Mutational Analysis of a Nanobody Directed at a TusE/DsrC/DsvC Family Sulfur Relay Protein

A tyrosine, offering both an aromatic face for packing and a hydroxyl for hydrogen bonding, was the most distinctive residue of the site examined here. It lay on a largely helical surface of the target, a TusE/DsrC/DsvC family sulfur relay protein from Thermodesulfobacteriota, among small alanines and long charged side chains. The structures and binding effects described below, however plausible, were computed rather than measured.

Target sequence: MTSIESTGQPALILCTEDGTEIEFDEEGYFMDETQWSEAVCRKLAAQCGLTEMQDQHWKVLYAYREFYAYNGRAPLNKHLKSATGMSVLEMERLFPGGLKNGARRLCGLPNPKTCQ

Starting nanobody: EVQLVESGGGLVQAGGSLRLFCAASGFTFDIHPMAWLRQAPGKRREWVADILLDGRTGYADSVKDRFTISRDNAKNTVSLQMNSLKPEDTAIYFCARVNLKRIRPNRNSRSGYDYWGQGTQVTVSS

Predicted structure:
Amino acid sequence: MTSIESTGQPALILCTEDGTEIEFDEEGYFMDETQWSEAVCRKLAAQCGLTEMQDQHWKVLYAYREFYAYNGRAPLNKHLKSATGMSVLEMERLFPGGLKNGARRLCGLPNPKTCQ
Amino acid sequence: EVQLVESGGGLVQAGGSLRLFCAASGFTFDIHPMAWLRQAPGKRREWVADILLDGRTGYADSVKDRFTISRDNAKNTVSLQMNSLKPEDTAIYFCARVNLKRIRPNRNSRSGYDYWGQGTQVTVSS
Repeated sequence: MTSIESTGQPALILCTEDGTEIEFDEEGYFMDETQWSEAVCRKLAAQCGLTEMQDQHWKVLYAYREFYAYNGRAPLNKHLKSATGMSVLEMERLFPGGLKNGARRLCGLPNPKTCQ
Repeated sequence: EVQLVESGGGLVQAGGSLRLFCAASGFTFDIHPMAWLRQAPGKRREWVADILLDGRTGYADSVKDRFTISRDNAKNTVSLQMNSLKPEDTAIYFCARVNLKRIRPNRNSRSGYDYWGQGTQVTVSS
């Protein structure tokens, strides 16, 4: 899709099979977090080389989303460790880009710079 | 197919106890928060308790200190221990899976949950 959605800065756009356009900011975060889904997440993961999402991946991503849902902010590594039972190293190895540049984008939480 | 099946309801005298069970299947249980809700005659469905991935729990004020939610990830079950039951606890109790497609769920809205059981009746007589 060739839509322009911001003030002249093209964002990454994913088009789903039903024709929905999903917009991301320049840093790769969802511009509309309500558009997150497992299907969209799989497409994003595949673009960075993670072609098969396994239960451990979903456990980490849902730990991010759960913490945010109940606390209004993204979890720290210690919260992720507690929720998943994994070490930070184990979680970093699951995602291309690790937690900060991988899982944090794939989990669909808002851009940290816009949350202040 | 996602299924949630409640059991353990029944008739009990005021002051008594019951333990409800919810058997889950068709999804990876240990990556989803779970909840119990209830619907009393003539009232809207209301949140009772939830339990998070790491075992942290939340309770509605009306049941706090009387009810205990727990989960067994090895058996894919959620339980609700209900002590000191009162007639106002009479309701159909539902097991539900918290909808993490929303990152600000409303505990009392239908959209806060993406799957529901059929419910189990709890009746507390005086």

Residues were numbered sequentially along each chain, not by an antibody scheme. In the starting model, the nanobody's three binding loops, CDR1 to CDR3, gathered around the target's helical stretch from Lys59 to that tyrosine, Tyr70. Each variant was made from the best design so far, termed the template.

1. Thr28→Asn in CDR1, combined with Leu53→Trp in CDR2, made predicted binding far weaker. Thr28 had only grazed target Asp55, whereas Leu53 had rested against target Ala63 and Glu66 and formed a backbone hydrogen bond to the latter. The variant could not be placed reliably on the target. An indole may have been too bulky for the leucine's niche, although the two mutations were not separated. The starting design remained the template.

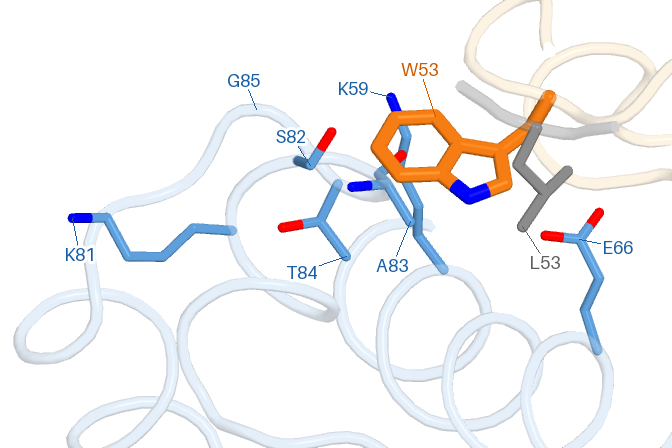
Leu53→Trp is laid onto the template's pose, with the old side chain in gray, the new one in orange, and target residues including Lys59, Glu66 and Ala83 in blue. Here and below, any dashes link polar atoms that lie close in one sampled model; the text follows the consensus of the predictions, so the two can differ.

2. The variant carrying Pro33→Asn in CDR1 and Ile103→Val in CDR3 was far inferior by the score and was discarded. Pro33 had lain against target Glu66, and Ile103 had been surrounded by target Glu33, Arg65, Tyr68, Leu109 and Pro110. No dependable model of the new complex emerged. Losing the proline ring may have loosened CDR1, while the shorter valine offered less nonpolar surface.

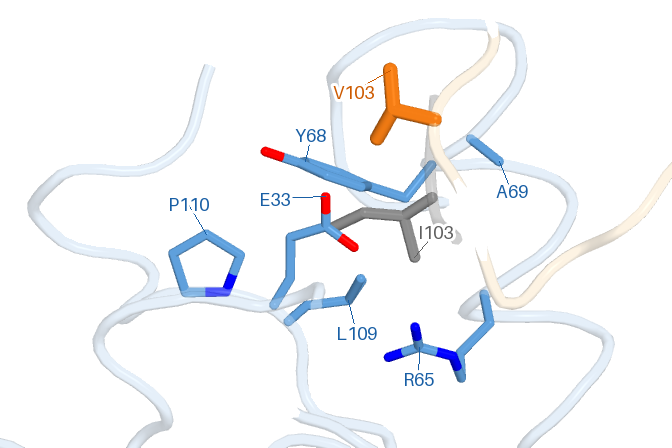
Ile103→Val is shown among target Glu33, Arg65, Tyr68, Leu109 and Pro110.

3. Pairing Leu53→Trp with Leu100→Trp in CDR3 had a large negative predicted effect, and the template was kept. Leu100 had contacted target Tyr62 and Glu66, with a backbone hydrogen bond to target Arg65. The two leucines thus flanked the same glutamate, where two tryptophans plausibly lacked room. The variant's binding geometry was too uncertain to confirm this.

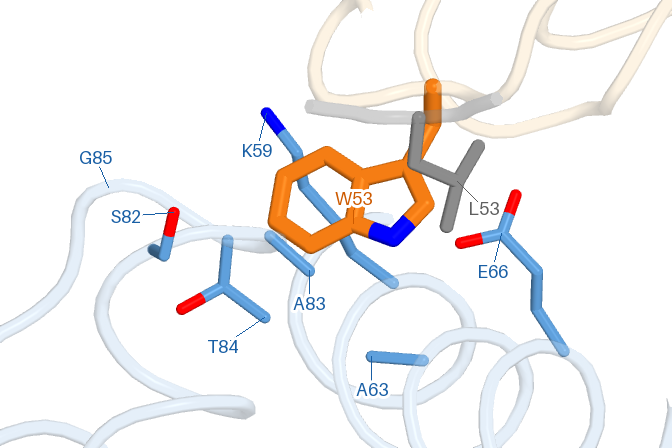
Leu53→Trp is superimposed on the template's pose near target Ala63, Glu66 and Ala83.

4. With Asp54→Ser in CDR2 and Arg102→Thr in CDR3, predicted binding was stronger. Both positions were peripheral. Asp54 had brushed target Ser82 and Ala83, and serine added only a marginal approach to target Glu66. Arg102 had skimmed target Arg65 and Ala69, of which threonine kept Arg65. Elsewhere, binder Asp50 lost its hydrogen bond to target Tyr70. These contacts did not explain the gain, though removing a positive charge near Arg65 and a negative one near Glu66 may have eased repulsion. Both mutations entered the template.

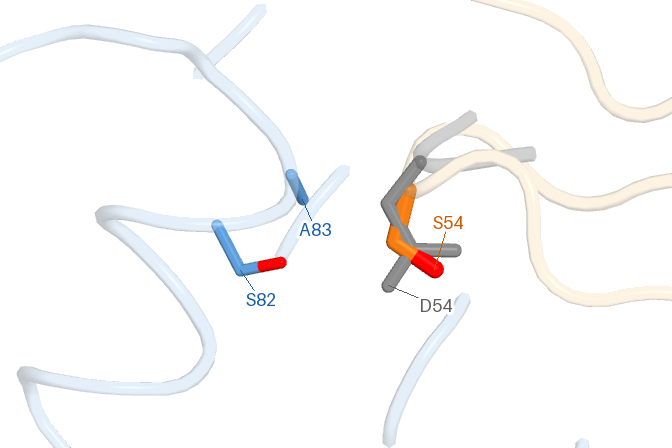
Asp54→Ser is shown beside target Ser82 and Ala83.

5. Leu52→Phe in CDR2, together with Ile103→Ser, proved far inferior by the score. Leu52 had sat against target Glu66 and Tyr70, and Ile103 had filled the patch around target Tyr68, Leu109 and Pro110. One nonpolar side chain was therefore enlarged while another became small and polar. Without a trustworthy model of the complex, the loss could be assigned to neither, and the pair was dropped.

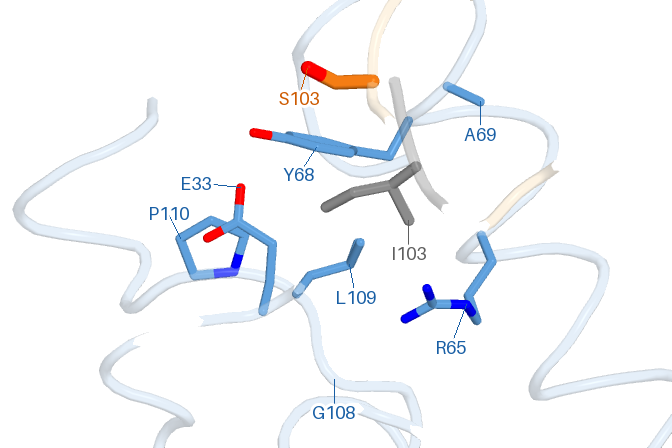
Ile103→Ser is shown with target Glu33, Arg65, Tyr68, Leu109 and Pro110.

6. The predicted effect of Leu100→Ile and Arg104→Glu, both in CDR3, was strongly negative, leaving the template unchanged. Arg104, initially hydrogen bonded to target Tyr68, formed a salt bridge with target Glu33 in this template, so the charge reversal probably set two carboxylates against each other. Isoleucine, which branches next to the backbone, may also have disturbed the fit of position 100 against target Tyr62, Arg65 and Glu66. The new contacts could not be established.

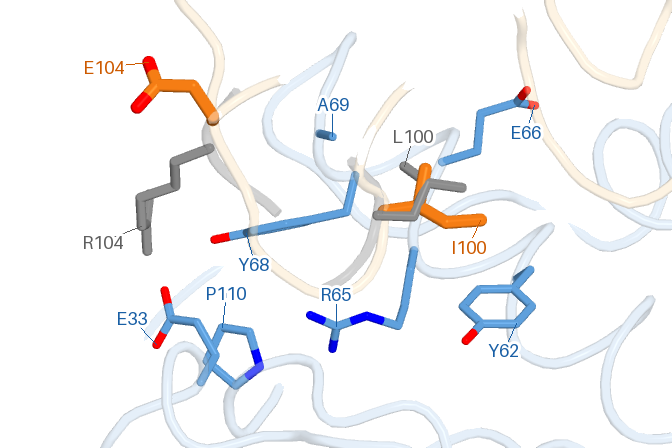
Leu100→Ile and Arg104→Glu appear with target Glu33, Tyr62, Arg65, Glu66 and Tyr68.

7. Predicted binding was much weaker with Pro33→Asn and Ile103→Ala, and neither was retained. Alanine could hardly have spanned the isoleucine's contacts from target Glu33 to Pro110, and the proline ring against target Glu66 was again removed. As in variant 2, no credible complex was obtained. The shared Pro33→Asn was a reasonable suspect, but position 103 had changed both times.

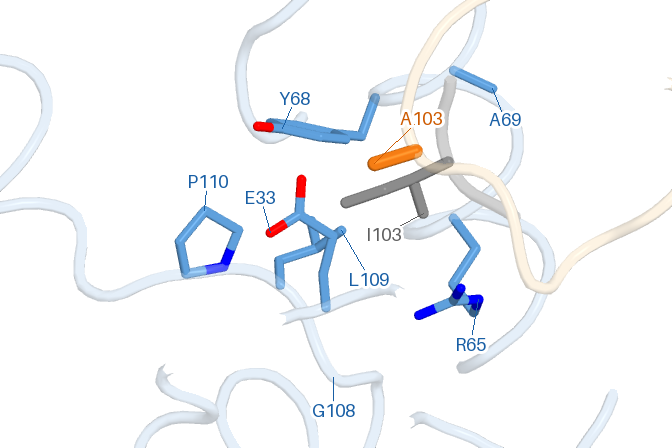
Ile103→Ala is drawn with target Glu33, Arg65, Tyr68, Leu109 and Pro110.

8. Ser54→Asn with Leu100→Asp gave a variant far inferior by the score, which was set aside. Ser54 had made only glancing contacts, whereas Leu100 had lain directly against target Tyr62 and Glu66. Aspartate there would exchange nonpolar packing for a negative charge beside a glutamate. This seemed the likelier cause, although the variant's position on the target was unresolved.

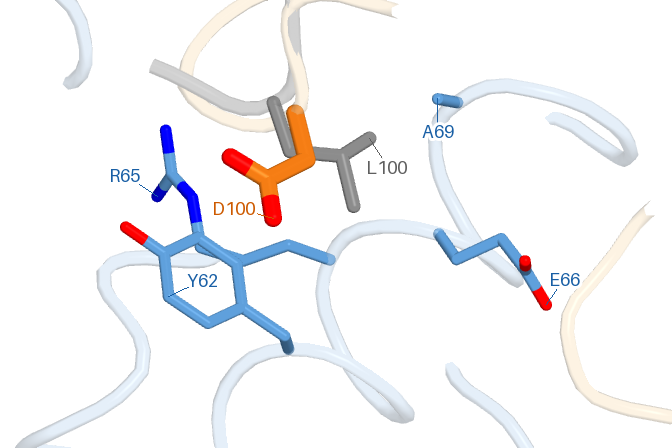
Leu100→Asp is placed on the template's pose beside target Tyr62, Arg65, Glu66 and Ala69.

9. The reversion Thr102→Arg, made alongside Ile103→Thr, had a negative predicted effect. Position 102 stayed in faint contact with target Arg65. Thr103 still met target Glu33 and Tyr68 but gave up the isoleucine's contacts with Arg65, Leu109 and Pro110. Either the reduced packing or the return of a positive charge near Arg65 could have been responsible, and the template stood.

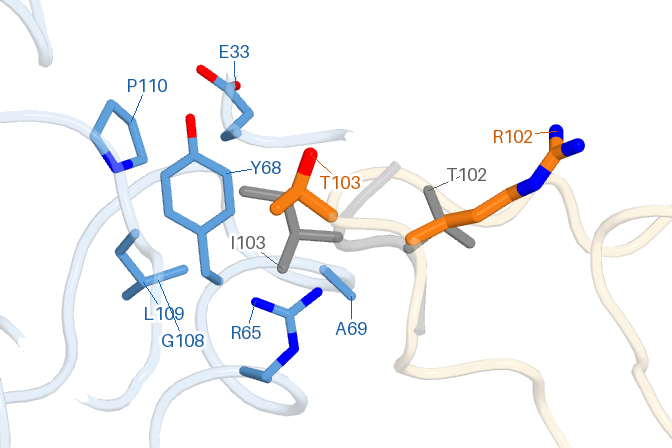
Ile103→Thr and Thr102→Arg are shown near target Glu33, Arg65, Tyr68 and Pro110.

10. Combining Ile103→Ser with Pro105→Arg in CDR3 produced a variant superior by the score. Ser103 touched only target Glu33. Pro105 had contacted target Ala69 alone, whereas Arg105 lay against both Ala69 and Tyr70, forming a backbone-to-backbone hydrogen bond with the former and a hydrogen bond to the latter. Binder Asp50 also packed against Tyr70 and regained its hydrogen bond, while binder Arg104 exchanged its Glu33 salt bridge for contact with target Gly72. Replacing proline frees a backbone amide and relaxes the loop, which may have let CDR3 settle around the tyrosine and offset the lost isoleucine. Both mutations were carried forward.

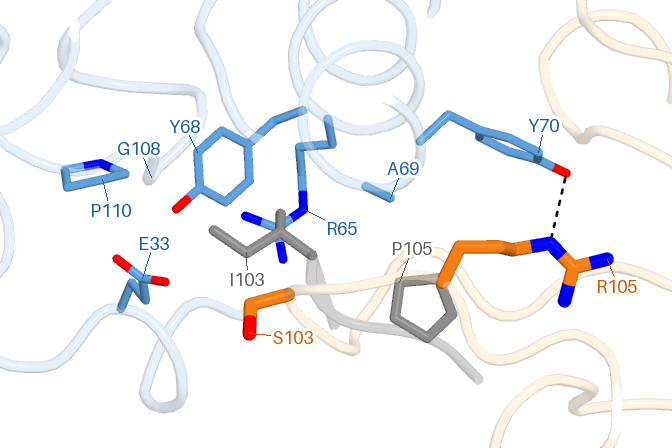
Ile103→Ser and Pro105→Arg are shown with target Glu33, Tyr68, Ala69 and Tyr70.

11. When Thr28→Ser accompanied Leu52→Phe, predicted binding became far weaker, and the template was retained. Thr28 had scarcely reached target Asp55, while Leu52 had been seated against target Glu66 and Tyr70. The variant yielded no reliable arrangement of the two chains. Difficulty accommodating the larger ring in this background was plausible, but an effect of Ser28 on CDR1 could not be excluded.

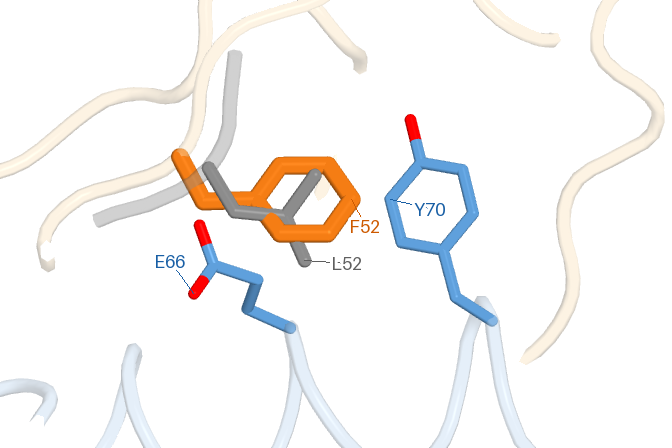
Leu52→Phe is shown next to target Glu66 and Tyr70.

12. Leu52→Phe was next paired with Val98→Pro in CDR3, and the predicted effect was positive. Phe52 kept the leucine's partners, target Glu66 and Tyr70, and Pro98, like valine, only grazed Tyr70. Elsewhere, binder Pro33 gained contact with Tyr70, binder Ser54 settled against target Ala83, and binder Lys101 hydrogen bonded to the backbone of target Trp36. The binder lost its Asp30 salt bridge to target Lys59, its Asp50 hydrogen bond to Tyr70 and its Arg104 contact with Gly72. The contrast with variants 5 and 11 suggested that phenylalanine depended on its surroundings, perhaps on proline reshaping the base of CDR3, though neither mutation was tested alone. This variant became the template.

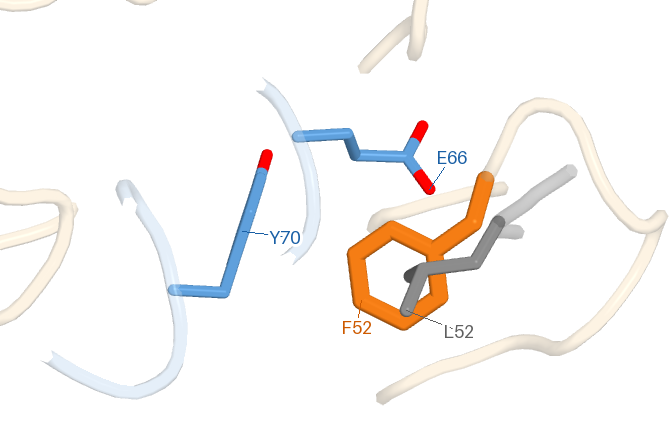
Leu52→Phe is drawn with target Glu66 and Tyr70.

13. The variant bearing Leu53→Arg and Arg104→His was far inferior by the score and was not adopted. In the template, Leu53 nestled among target Ala63, Glu66 and Ala83, while Arg104 lay along target Ala69 and Tyr70, its backbone hydrogen bonded to that of Ala69. The new interface could not be modelled with confidence. Despite the nearby glutamate, a long charged arginine probably suited the alanine-lined niche poorly, and histidine may have lacked the reach needed at position 104.

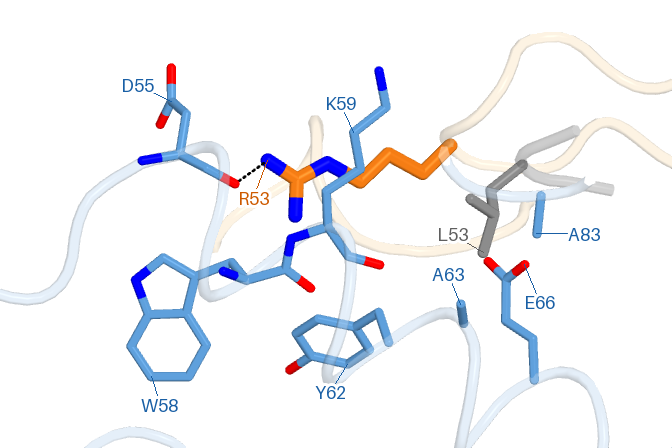
Leu53→Arg appears among target Lys59, Tyr62, Ala63, Glu66 and Ala83.

14. Ser54→Ile and Arg104→Trp together left predicted binding much weaker, so the template was unchanged. The small serine had fitted against target Ala83, and the flexible arginine against target Ala69 and Tyr70. Bulky, less adaptable side chains may have crowded either spot, but no convincing bound structure was available to show which.

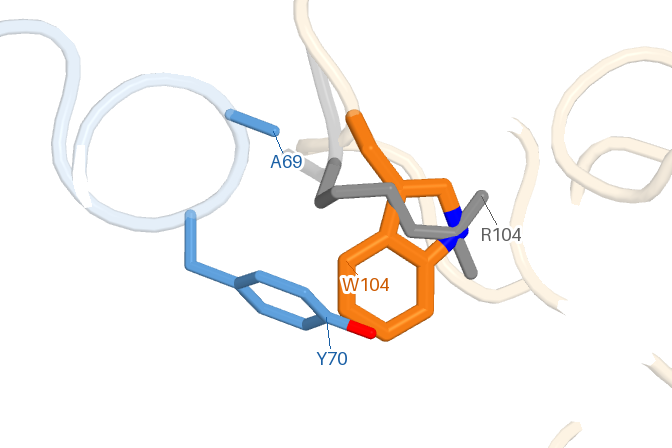
Arg104→Trp is overlaid on the template's pose beside target Ala69 and Tyr70.

15. For the adjacent mutations Leu53→Asn and Ser54→Met, the predicted effect was large and negative, and both were rejected. Asparagine would put a polar amide where leucine had covered target Ala63 and Ala83, and methionine would need more room than serine had occupied beside Ala83. Both explanations remained inferences, since the variant's placement was uncertain.

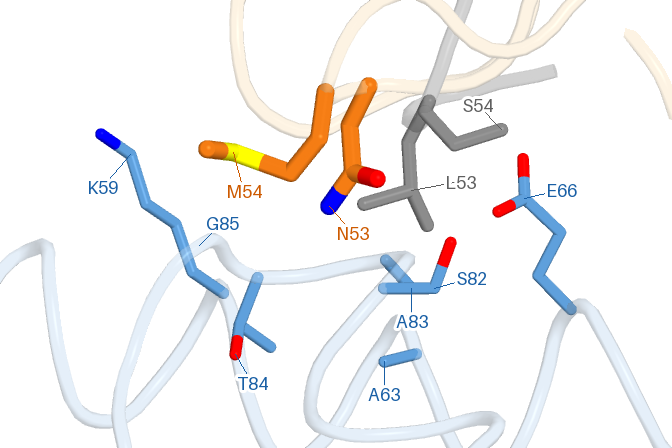
Leu53→Asn and Ser54→Met are shown with target Ala63, Glu66, Ser82 and Ala83.

Variant 12 was the best design overall, far superior to the start by the score and with a confidently predicted interface. It carried Leu52→Phe, Asp54→Ser, Val98→Pro, Arg102→Thr, Ile103→Ser and Pro105→Arg.

Final nanobody: EVQLVESGGGLVQAGGSLRLFCAASGFTFDIHPMAWLRQAPGKRREWVADIFLSGRTGYADSVKDRFTISRDNAKNTVSLQMNSLKPEDTAIYFCARPNLKTSRRNRNSRSGYDYWGQGTQVTVSS

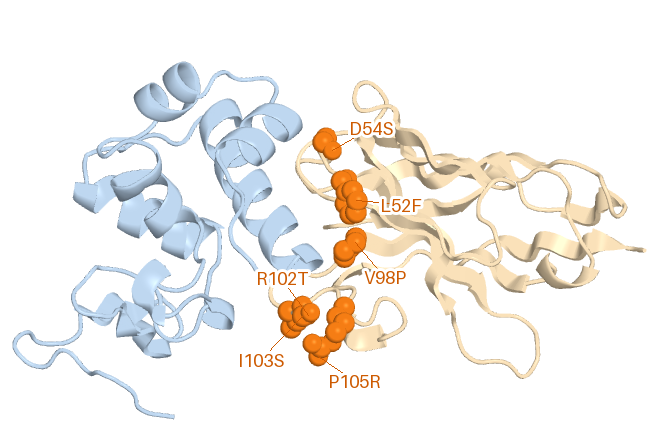
The whole final complex is shown with the target in pale blue, the binder in pale orange, and the side chains that differ from the start as orange spheres.

Taken together, the predictions favored a binder that enclosed target Glu66 and Tyr70. Binder Pro33 and Phe52 contacted both, Leu53 and Leu100 flanked the glutamate, and Asp50, Arg104 and Arg107 lay against the tyrosine. Backbone hydrogen bonds tied Leu53 to Glu66 and Arg104 to target Ala69. At the margins, binder Ile31 and His32 met target Tyr62, binder Arg56 hydrogen bonded to target Ser82, and binder Lys101 reached target Thr34 and Trp36. Ser103 and Arg105 were no longer among the binder's clear contacts, so any lasting contribution may have been indirect.

Because mutations always came in pairs, the preferences at single positions remained inferences. The predictions favored leucine at binder positions 53 and 100, proline at 33, arginine at 104, and small neutral residues at 54 and 102. Phenylalanine at 52 was favored only alongside Pro98, and serine at 103 only alongside Arg105. They disfavored variants that replaced either central leucine, whether with a bulkier, more polar or differently branched side chain, as well as those that enlarged Ser54 or gave up Pro33 or Arg104.